# Mutating a minibinder against a DUF2380 domain-containing protein

The target is a DUF2380 domain-containing protein from Acidobacteriota.

Target sequence: MRRASVWLVMVCALSGCASDPVPFTDAKAQTLEFIGWEQEIRLTPQQEAVKRAALEALPAACCGDNSAYTCCCPCNLSRSIWGLSQYLVAKQNYSASQVKDKVSEWVAFVNPKGFSGDSCYRGGCPRPFSENGCGGMNPNQVSF

Starting binder: WEKRMEYYISRYHYYLKKAGDKRRALYYLRQVIRLFRYMARYYRRRGDARARMYRRLYYNAREKYYKLRNQ

Predicted complex (target, then binder):
């Protein structure tokens, strides 16, 4: 009990608070989970507007002259971003600003070195996220 | 279809950003729109949730097409 309290304080300082409904801990498992959320969670038109407002404020990581809302293609990175956004809006009632910030955190989590912003234009979409790729376009065969 | 999608997206980007050829950029964007429509219909016939995603992509790409055409 005493050690758990100390670790909870340290964890909150380093990664996320106990109030975070989606702490990022496992890029592979959570990519698959978020892709599933994109398929399962339906948004009302009002909720879709929140998702759009959030994601149109972000460049797409793999084709940066497009917003994260549309991307240039239905790559697995974008599917995970759409699924995460749908969950945050529909199940956690996030604002557009909160969705934008959380998605930015996700993108940084899956590739801390950063995305070049042009990999889908150069045939790089099939590469793993950590290799500046988008994990392919088949949700049943994500490249990690 | 993934390779075809990547090809059309690459050509769209090239003509829009590198060559400055709006007419050819619009041609390749139209091919992307056709692929999204095809995939939306394909998954709808199979009761697959991906149909909704491809329908959204289809309408967003059409919006982009007409905005670009009207510039």
């Amino acid at each position: 009990m005493r050690r758990a309290s100390v670790w909870l304080v340290m964890v909150c300082a380093l990664s996320g608070c106990a109030s975070d409904p989606v702490p990022f801990t496992d890029a592979k498992a959570q990519t698959l989970e978020f892709i599933g959320w994109e398929q399962e969670i339906r948004l009302t038109p009002q909720q879709e507007a929140v998702k759009r407002a959030a994601l149109e404020a972000l460049p797409a990581a793999c084709c940066g002259d497009n917003s994260a809302y549309t991307c240039c293609c239905p790559c697995n990175l974008s599917r995970s971003i759409w699924g995460l956004s749908q969950y945050l809006v529909a199940k956690q009632n996030y604002s557009a600003s909160q969705v934008k910030d959380k998605v930015s955190e996700w993108v940084a989590f899956v590739n801390p070195k950063g995305f070049s912003g042009d990999s889908c234009y150069r045939g790089g979409c099939p590469r793993p996220f950590s290799e500046n790729g988008c994990g392919g376009m088949n949700p049943n065969q994500v490249s990690f | 279809w993934e390779k075809r999608m990547e090809y059309y997206i690459s050509r769209y980007h090239y003509y829009l950003k590198k060559a400055g050829d709006k007419r050819r950029a619009l041609y390749y964007l139209r091919q992307v729109i056709r692929l999204f429509r095809y995939m939306a219909r394909y998954y709808r016939r199979r009761g697959d949730a991906r149909a909704r995603m491809y329908r959204r992509l289809y309408y967003n790409a059409r919006e982009k097409y007409y905005k670009l055409r009207n510039q």

None of these binders has been made or tested; all structures and outcomes are computed predictions.

## Step 1: Glu6→Lys + Met53→Val

The starting binder is the first template. Its Glu6, in helix 1, rests against target Met137, while Met53, in helix 3, lies against target Glu38, Pro74, Arg79 and Trp82.

The pair comes out behind in the prediction, so the template stays. Lys6 moves to target Gly123 and Pro126, and Val53 keeps only Trp82. Valine's short reach is a plausible cause, though either mutation could be responsible.

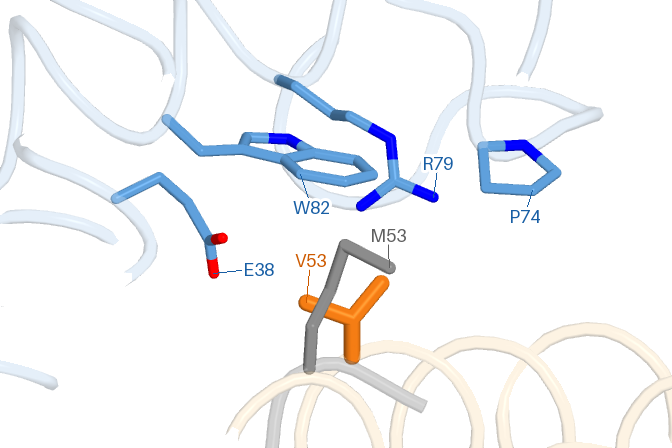
Met53→Val, with the old side chain in gray, the new one in orange, and target Glu38, Pro74, Arg79 and Trp82 in blue. The close-ups each come from a single predicted structure, whose polar contacts are dashed; a bond that most other predictions lack is treated as absent in the text.

## Step 2: Glu2→Asp

Glu2, at the start of binder helix 1, touches target Met137.

Aspartate is inferior by the score and is dropped. It keeps the same charge and still meets Met137, so the contacts leave the result unexplained.

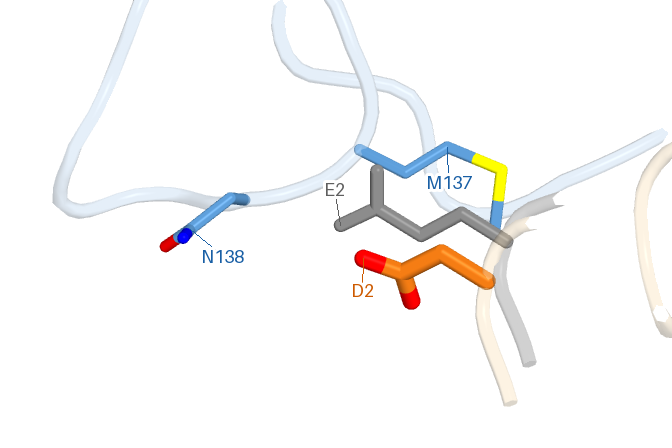
Glu2→Asp beside target Met137 and Asn138.

## Step 3: Glu6→Ala + Tyr54→Arg

Binder Glu6 contacts target Met137, and Tyr54, in helix 3, sits against target Pro74.

This variant falls behind the template in the prediction. Ala6 only grazes target Pro126 and Met137. Arg54 retains Pro74 but brings a positive charge near target Arg79. Lost packing and repulsion may both contribute.

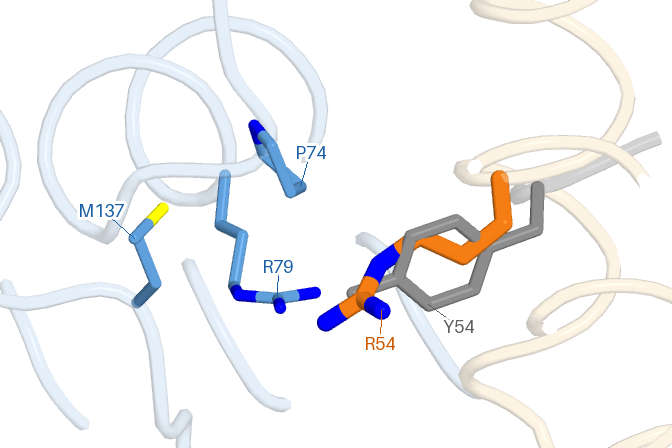
Tyr54→Arg with target Pro74, Arg79 and Met137.

## Step 4: Asn60→Leu

Asn60, in binder helix 3, lies against target Thr70.

Leucine is superior by the score, and this design becomes the template. Leu60 keeps Thr70 and adds target Tyr69. An aromatic ring and a threonine methyl group probably suit a hydrocarbon side chain better than a polar amide.

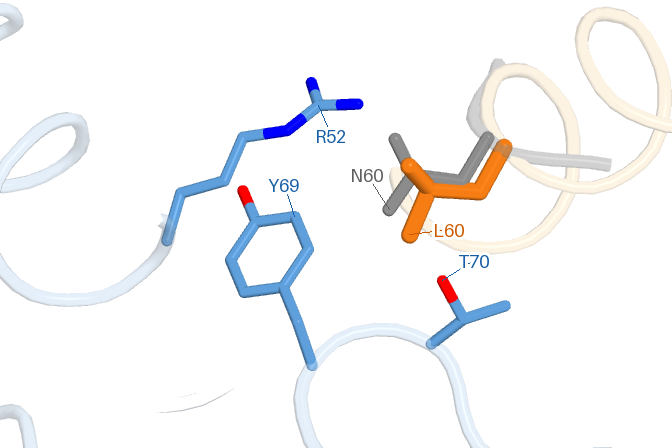
Asn60→Leu near target Arg52, Tyr69 and Thr70.

## Step 5: Arg52→Ala + Glu63→His

Both positions are in binder helix 3. Arg52 hydrogen-bonds to the backbone of target Gln39 and leans on target Arg42 despite their like charges. Glu63 forms a salt bridge with the target's own Arg52.

The prediction puts this pair far behind, and it is discarded. Ala52 hardly reaches Arg42, and His63 finds no stable partner. Losing the hydrogen bond and salt bridge together likely outweighs any relief from repulsion.

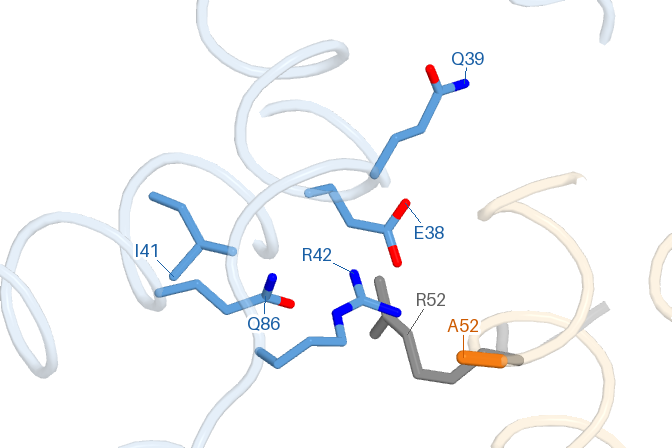
Binder Arg52→Ala with target Glu38, Gln39, Ile41 and Arg42.

## Step 6: Lys18→Glu + Ala61→Gln

Neither Lys18 in binder helix 1 nor Ala61 in helix 3 has a consistent target contact.

The pair comes out ahead in the prediction, and both mutations join Leu60 in the template. Glu18 forms a salt bridge with target Arg122, while Gln61 hydrogen-bonds to the backbone of target Cys71. Loops leave backbone groups exposed, which suits a long amide side chain. Either new contact, or both, could explain the gain.

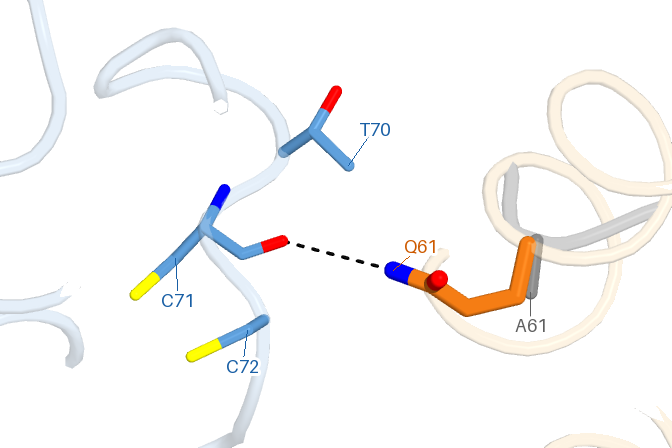
Ala61→Gln beside target Thr70, Cys71 and Cys72.

## Step 7: Ser10→His + Asp48→Glu

Ser10, in binder helix 1, hydrogen-bonds to the backbone of target Tyr121. Asp48, in a binder loop, has no lasting target contact.

The result is about level by the score, so the template is unchanged. His10 preserves the hydrogen bond, and binder Glu48 gains a salt bridge with target Arg42. Exposed salt bridges compete with water, which may be why no benefit shows.

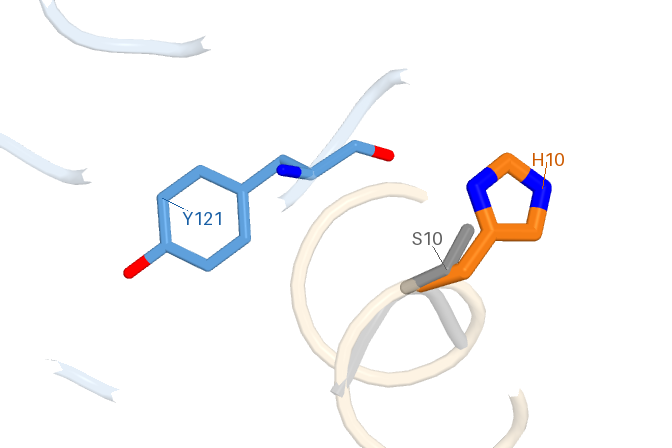
Ser10→His next to target Tyr121.

## Step 8: Glu6→Met + Ala49→Gly

In this template, Glu6 touches target Cys125 and Met137. Ala49, in helix 3, nestles against target Gln39.

The combination is inferior by the score and is not kept. Met6 adds target Pro126, but Gly49 nearly loses Gln39, and binder Ser10 gives up its hydrogen bond. These losses may outweigh the extra packing.

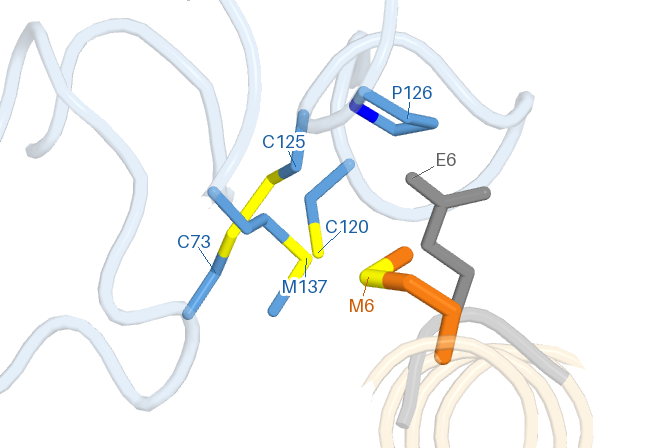
Glu6→Met with target Cys125, Pro126 and Met137.

## Step 9: Arg52→Ser

Binder Arg52 bonds to the backbone of target Gln39 and lies along target Arg42.

Serine comes out behind in the prediction. It hydrogen-bonds to Arg42, but the bond to Gln39 disappears, as does binder Ala49's contact there. Arginine's reach seems to matter more than its awkward charge, and it stays.

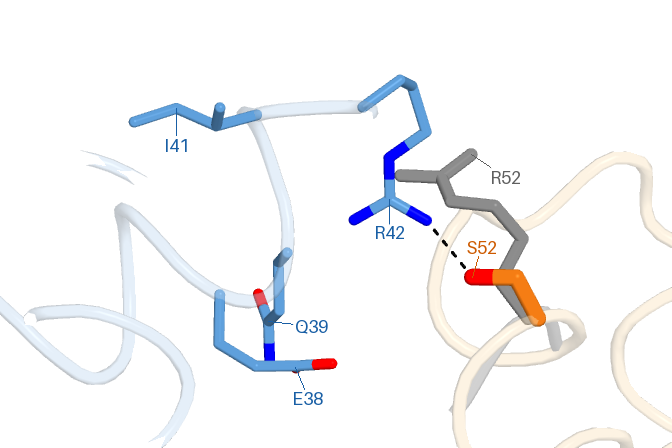
Binder Arg52→Ser with target Glu38, Gln39, Ile41 and Arg42.

## Step 10: Ser10→His

Binder Ser10, the partner of target Tyr121's backbone, now changes alone.

The prediction is essentially a tie, and the template keeps serine. Histidine makes the same backbone bond, suggesting that either polar side chain can do this job.

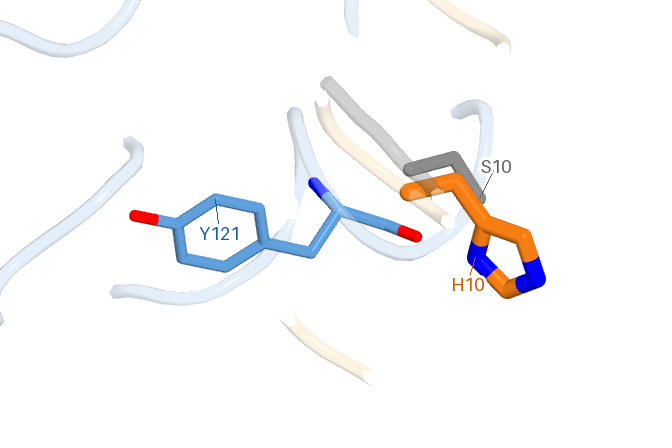
Ser10→His beside target Tyr121.

## Step 11: Ala49→Gly

Binder Ala49 presents its methyl group to target Gln39.

By the score, glycine is inferior, so alanine remains. Gly49 scarcely contacts Gln39, and its flexibility may also loosen the helix. This mutation could account for step 8 without any harm from Met6.

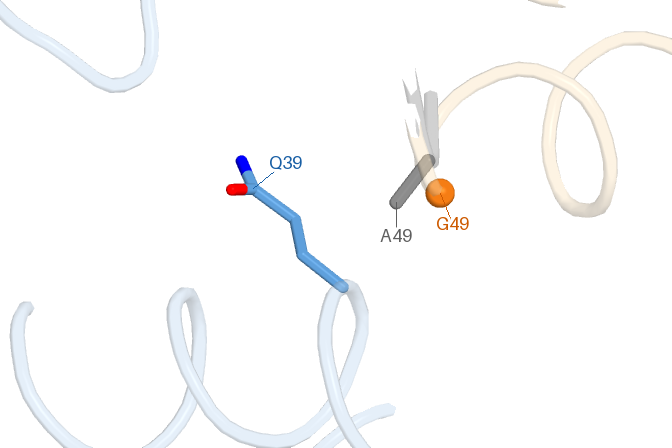
Ala49→Gly beside target Gln39.

## Step 12: Met53→Val + Tyr54→Lys

Binder Met53 spans target Glu38, Pro74, Arg79 and Trp82. Tyr54 covers Pro74 and, in this template, hydrogen-bonds to Arg79.

The pair lands far behind in the prediction and is dropped. No reliable bound arrangement emerges, so new contacts cannot be described. As in steps 1 and 3, shortening position 53 and putting a positive charge at 54 are both suspects.

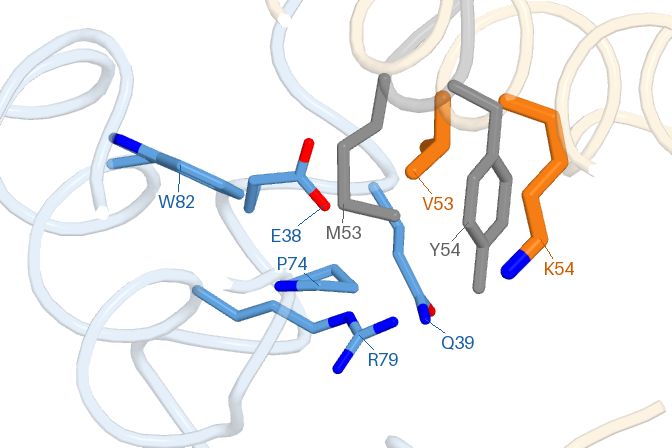
Met53→Val + Tyr54→Lys with target Glu38, Pro74, Arg79 and Trp82.

## Step 13: Lys64→Glu

Lys64, late in binder helix 3, hydrogen-bonds to target Asn66.

The charge reversal is inferior by the score and is not kept. Glu64 merely brushes target Thr70, and binder Arg56 and Gln61 lose their bonds to the target backbone. An acid may be unwelcome near the loop carrying target Asp65.

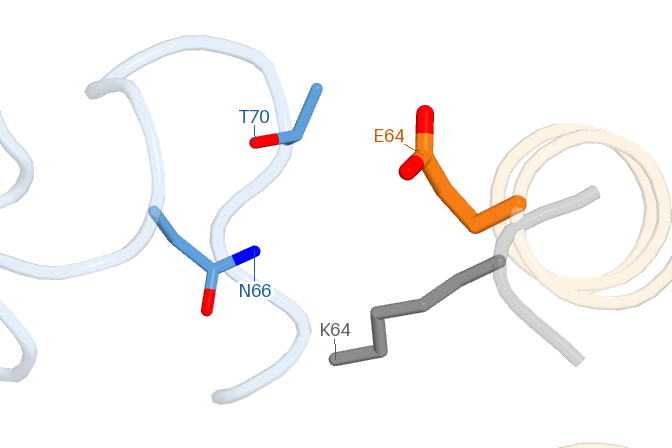
Lys64→Glu with target Asn66 and Thr70.

## Step 14: Glu18→Arg + Glu63→Lys

Binder Glu18 and Glu63 form salt bridges with target Arg122 and target Arg52, respectively.

The template stays, as this variant comes out behind in the prediction. Arg18 just skims target Tyr121, and Lys63 has no persistent contact. Both bridges are gone, which suggests that at least one of these acids matters.

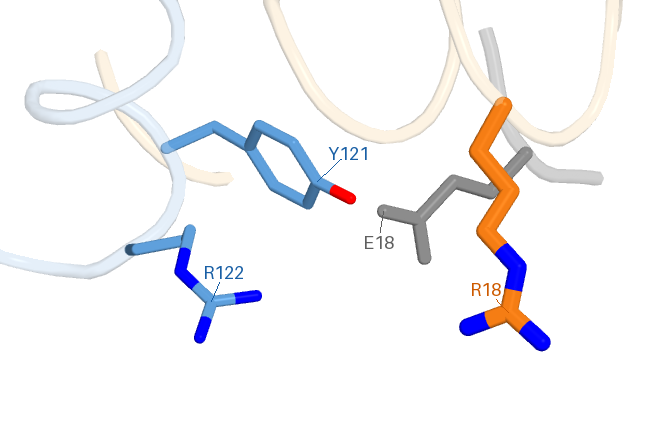
Glu18→Arg near target Tyr121 and Arg122.

## Step 15: Ile9→Phe + Leu60→Asn

Ile9, in binder helix 1, fits against target Cys72, Cys73 and Tyr121. Leu60 covers target Tyr69 and Thr70.

This pair is far inferior by the score and is discarded. The binder shifts on the target, and Phe9 loses Cys73. Asn60 hydrogen-bonds to target Asn66, Thr70 and the Cys71 backbone, but gives up Tyr69. Step 4 already favors leucine here; the bulky ring at position 9 may add to the cost.

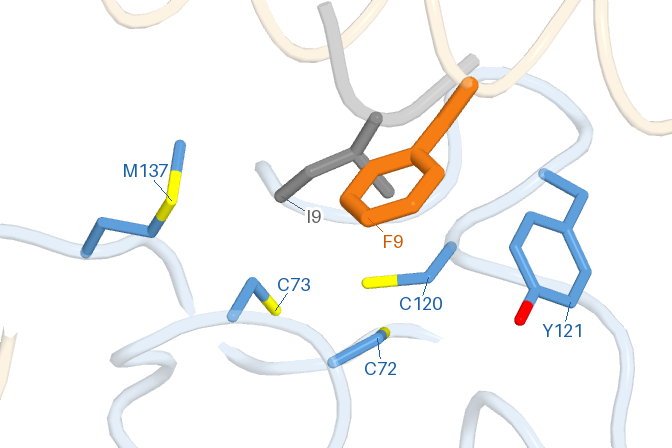
Ile9→Phe with target Cys72, Cys73 and Tyr121.

## Step 16: Arg52→Asn

Binder Arg52 extends along target Arg42 and bonds to the backbone of target Gln39.

Asparagine trails the template in the prediction and is dropped. It makes only glancing contact with Arg42, and binder Ala49 again loses Gln39. Like alanine and serine, it appears too short to replace arginine.

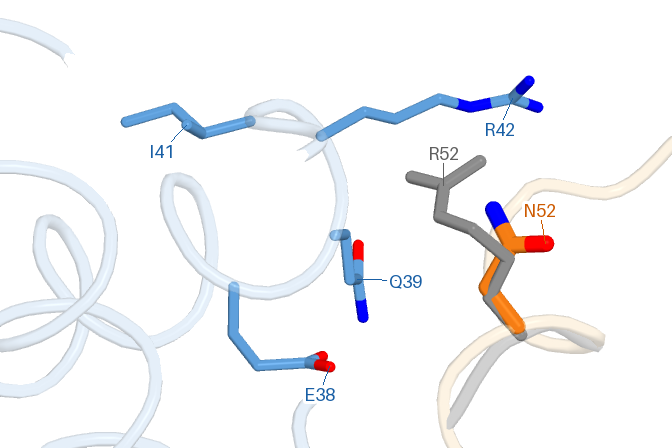
Binder Arg52→Asn with target Glu38, Gln39, Ile41 and Arg42.

## Step 17: Leu57→Ala + Lys64→Arg

Leu57, in binder helix 3, sits on target Pro74 and Trp82, while Lys64 hydrogen-bonds to target Asn66.

The variant comes out far behind in the prediction, and neither mutation is kept. Arg64 retains Asn66 and adds a salt bridge with target Asp65. Ala57 loses steady contact, and binder Arg56 also leaves Trp82. Lost hydrophobic packing is the likelier cause, though neither mutation is tried alone.

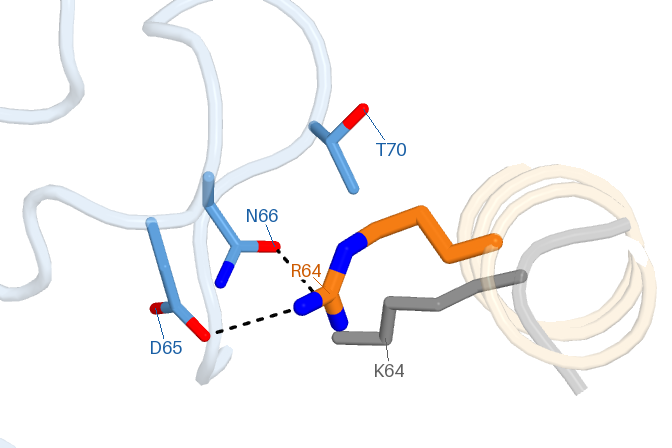
Lys64→Arg with target Asp65, Asn66 and Thr70.

## Step 18: Glu2→Asp + Phe36→Pro

Binder Glu2 touches target Met137, and Phe36, in helix 2, contacts target Pro74.

By the score the pair is inferior, leaving the template as it is. Asp2 only grazes target Met137 and Asn138, and Pro36 has no steady contact. Proline may distort the helix, but Asp2 alone falls behind in step 2, so proline's share is uncertain.

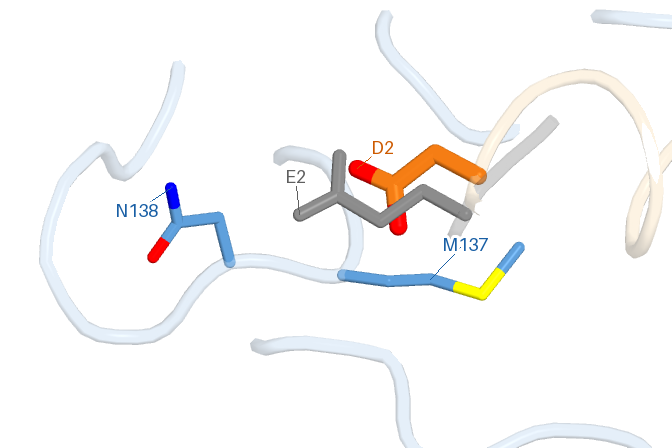
Glu2→Asp near target Met137 and Asn138.

## Step 19: His13→Leu

His13, in binder helix 1, lies against target Tyr121.

Leucine comes out behind in the prediction and is not adopted. It keeps Tyr121 and adds target Cys120, yet binder Gln61 loses its bond to the target Cys71 backbone. Histidine's flat ring may suit the tyrosine better.

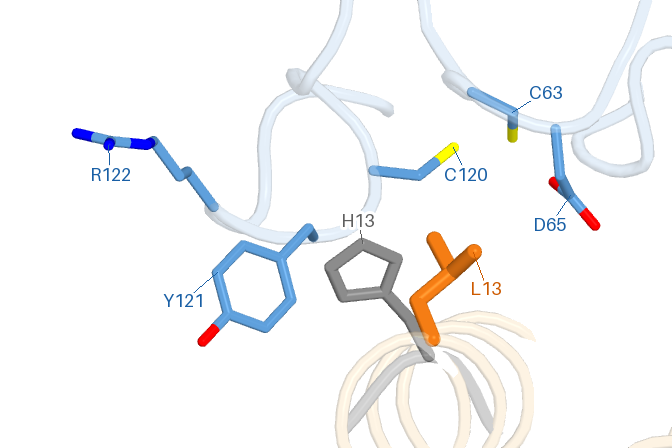
His13→Leu with target Asp65, Cys120, Tyr121 and Arg122.

## What this target wants from a binder

The best design is the template from step 6, carrying Lys18→Glu + Asn60→Leu + Ala61→Gln. It is far superior to the starting binder by the score, and its interface is predicted with confidence.

Final binder: WEKRMEYYISRYHYYLKEAGDKRRALYYLRQVIRLFRYMARYYRRRGDARARMYRRLYYLQREKYYKLRNQ

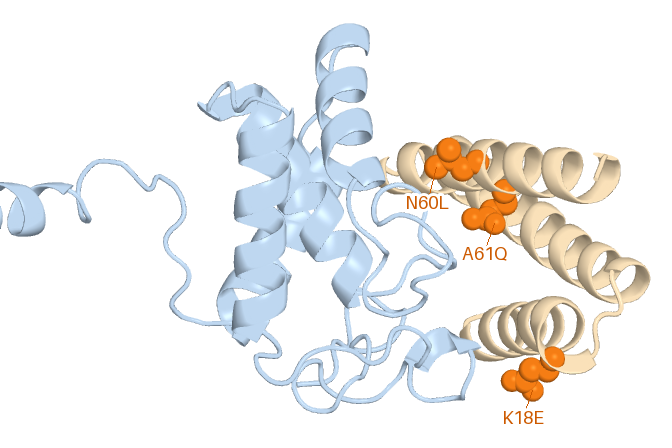
The final complex, with the target in pale blue, the binder in pale orange and the mutated side chains as orange spheres.

The predictions favor large, mostly hydrophobic side chains along binder helix 3. Leu60 on target Tyr69 and Thr70 has the most direct support. Met53, Tyr54 and Leu57 around target Pro74 and Trp82 also look important, though they change only in paired mutations. In binder helix 1, the predictions favor keeping Glu2 by target Met137, and His13 and probably Ile9 against target Tyr121. Position 10 accepts serine or histidine.

Around this core, they favor long polar side chains: binder Arg52 and probably Gln61 for the target backbone, and Lys64 for target Asn66. Acids at binder positions 18 and 63, facing target Arg122 and Arg52, also appear useful.

They disfavor short side chains at binder position 52, glycine at 49 and glutamate at 64. Paired mutations also caution against trimming the hydrophobic core or placing a positive charge near target Arg79. An added salt bridge or hydrogen bond does not guarantee better predicted binding, especially when packing is lost along the way.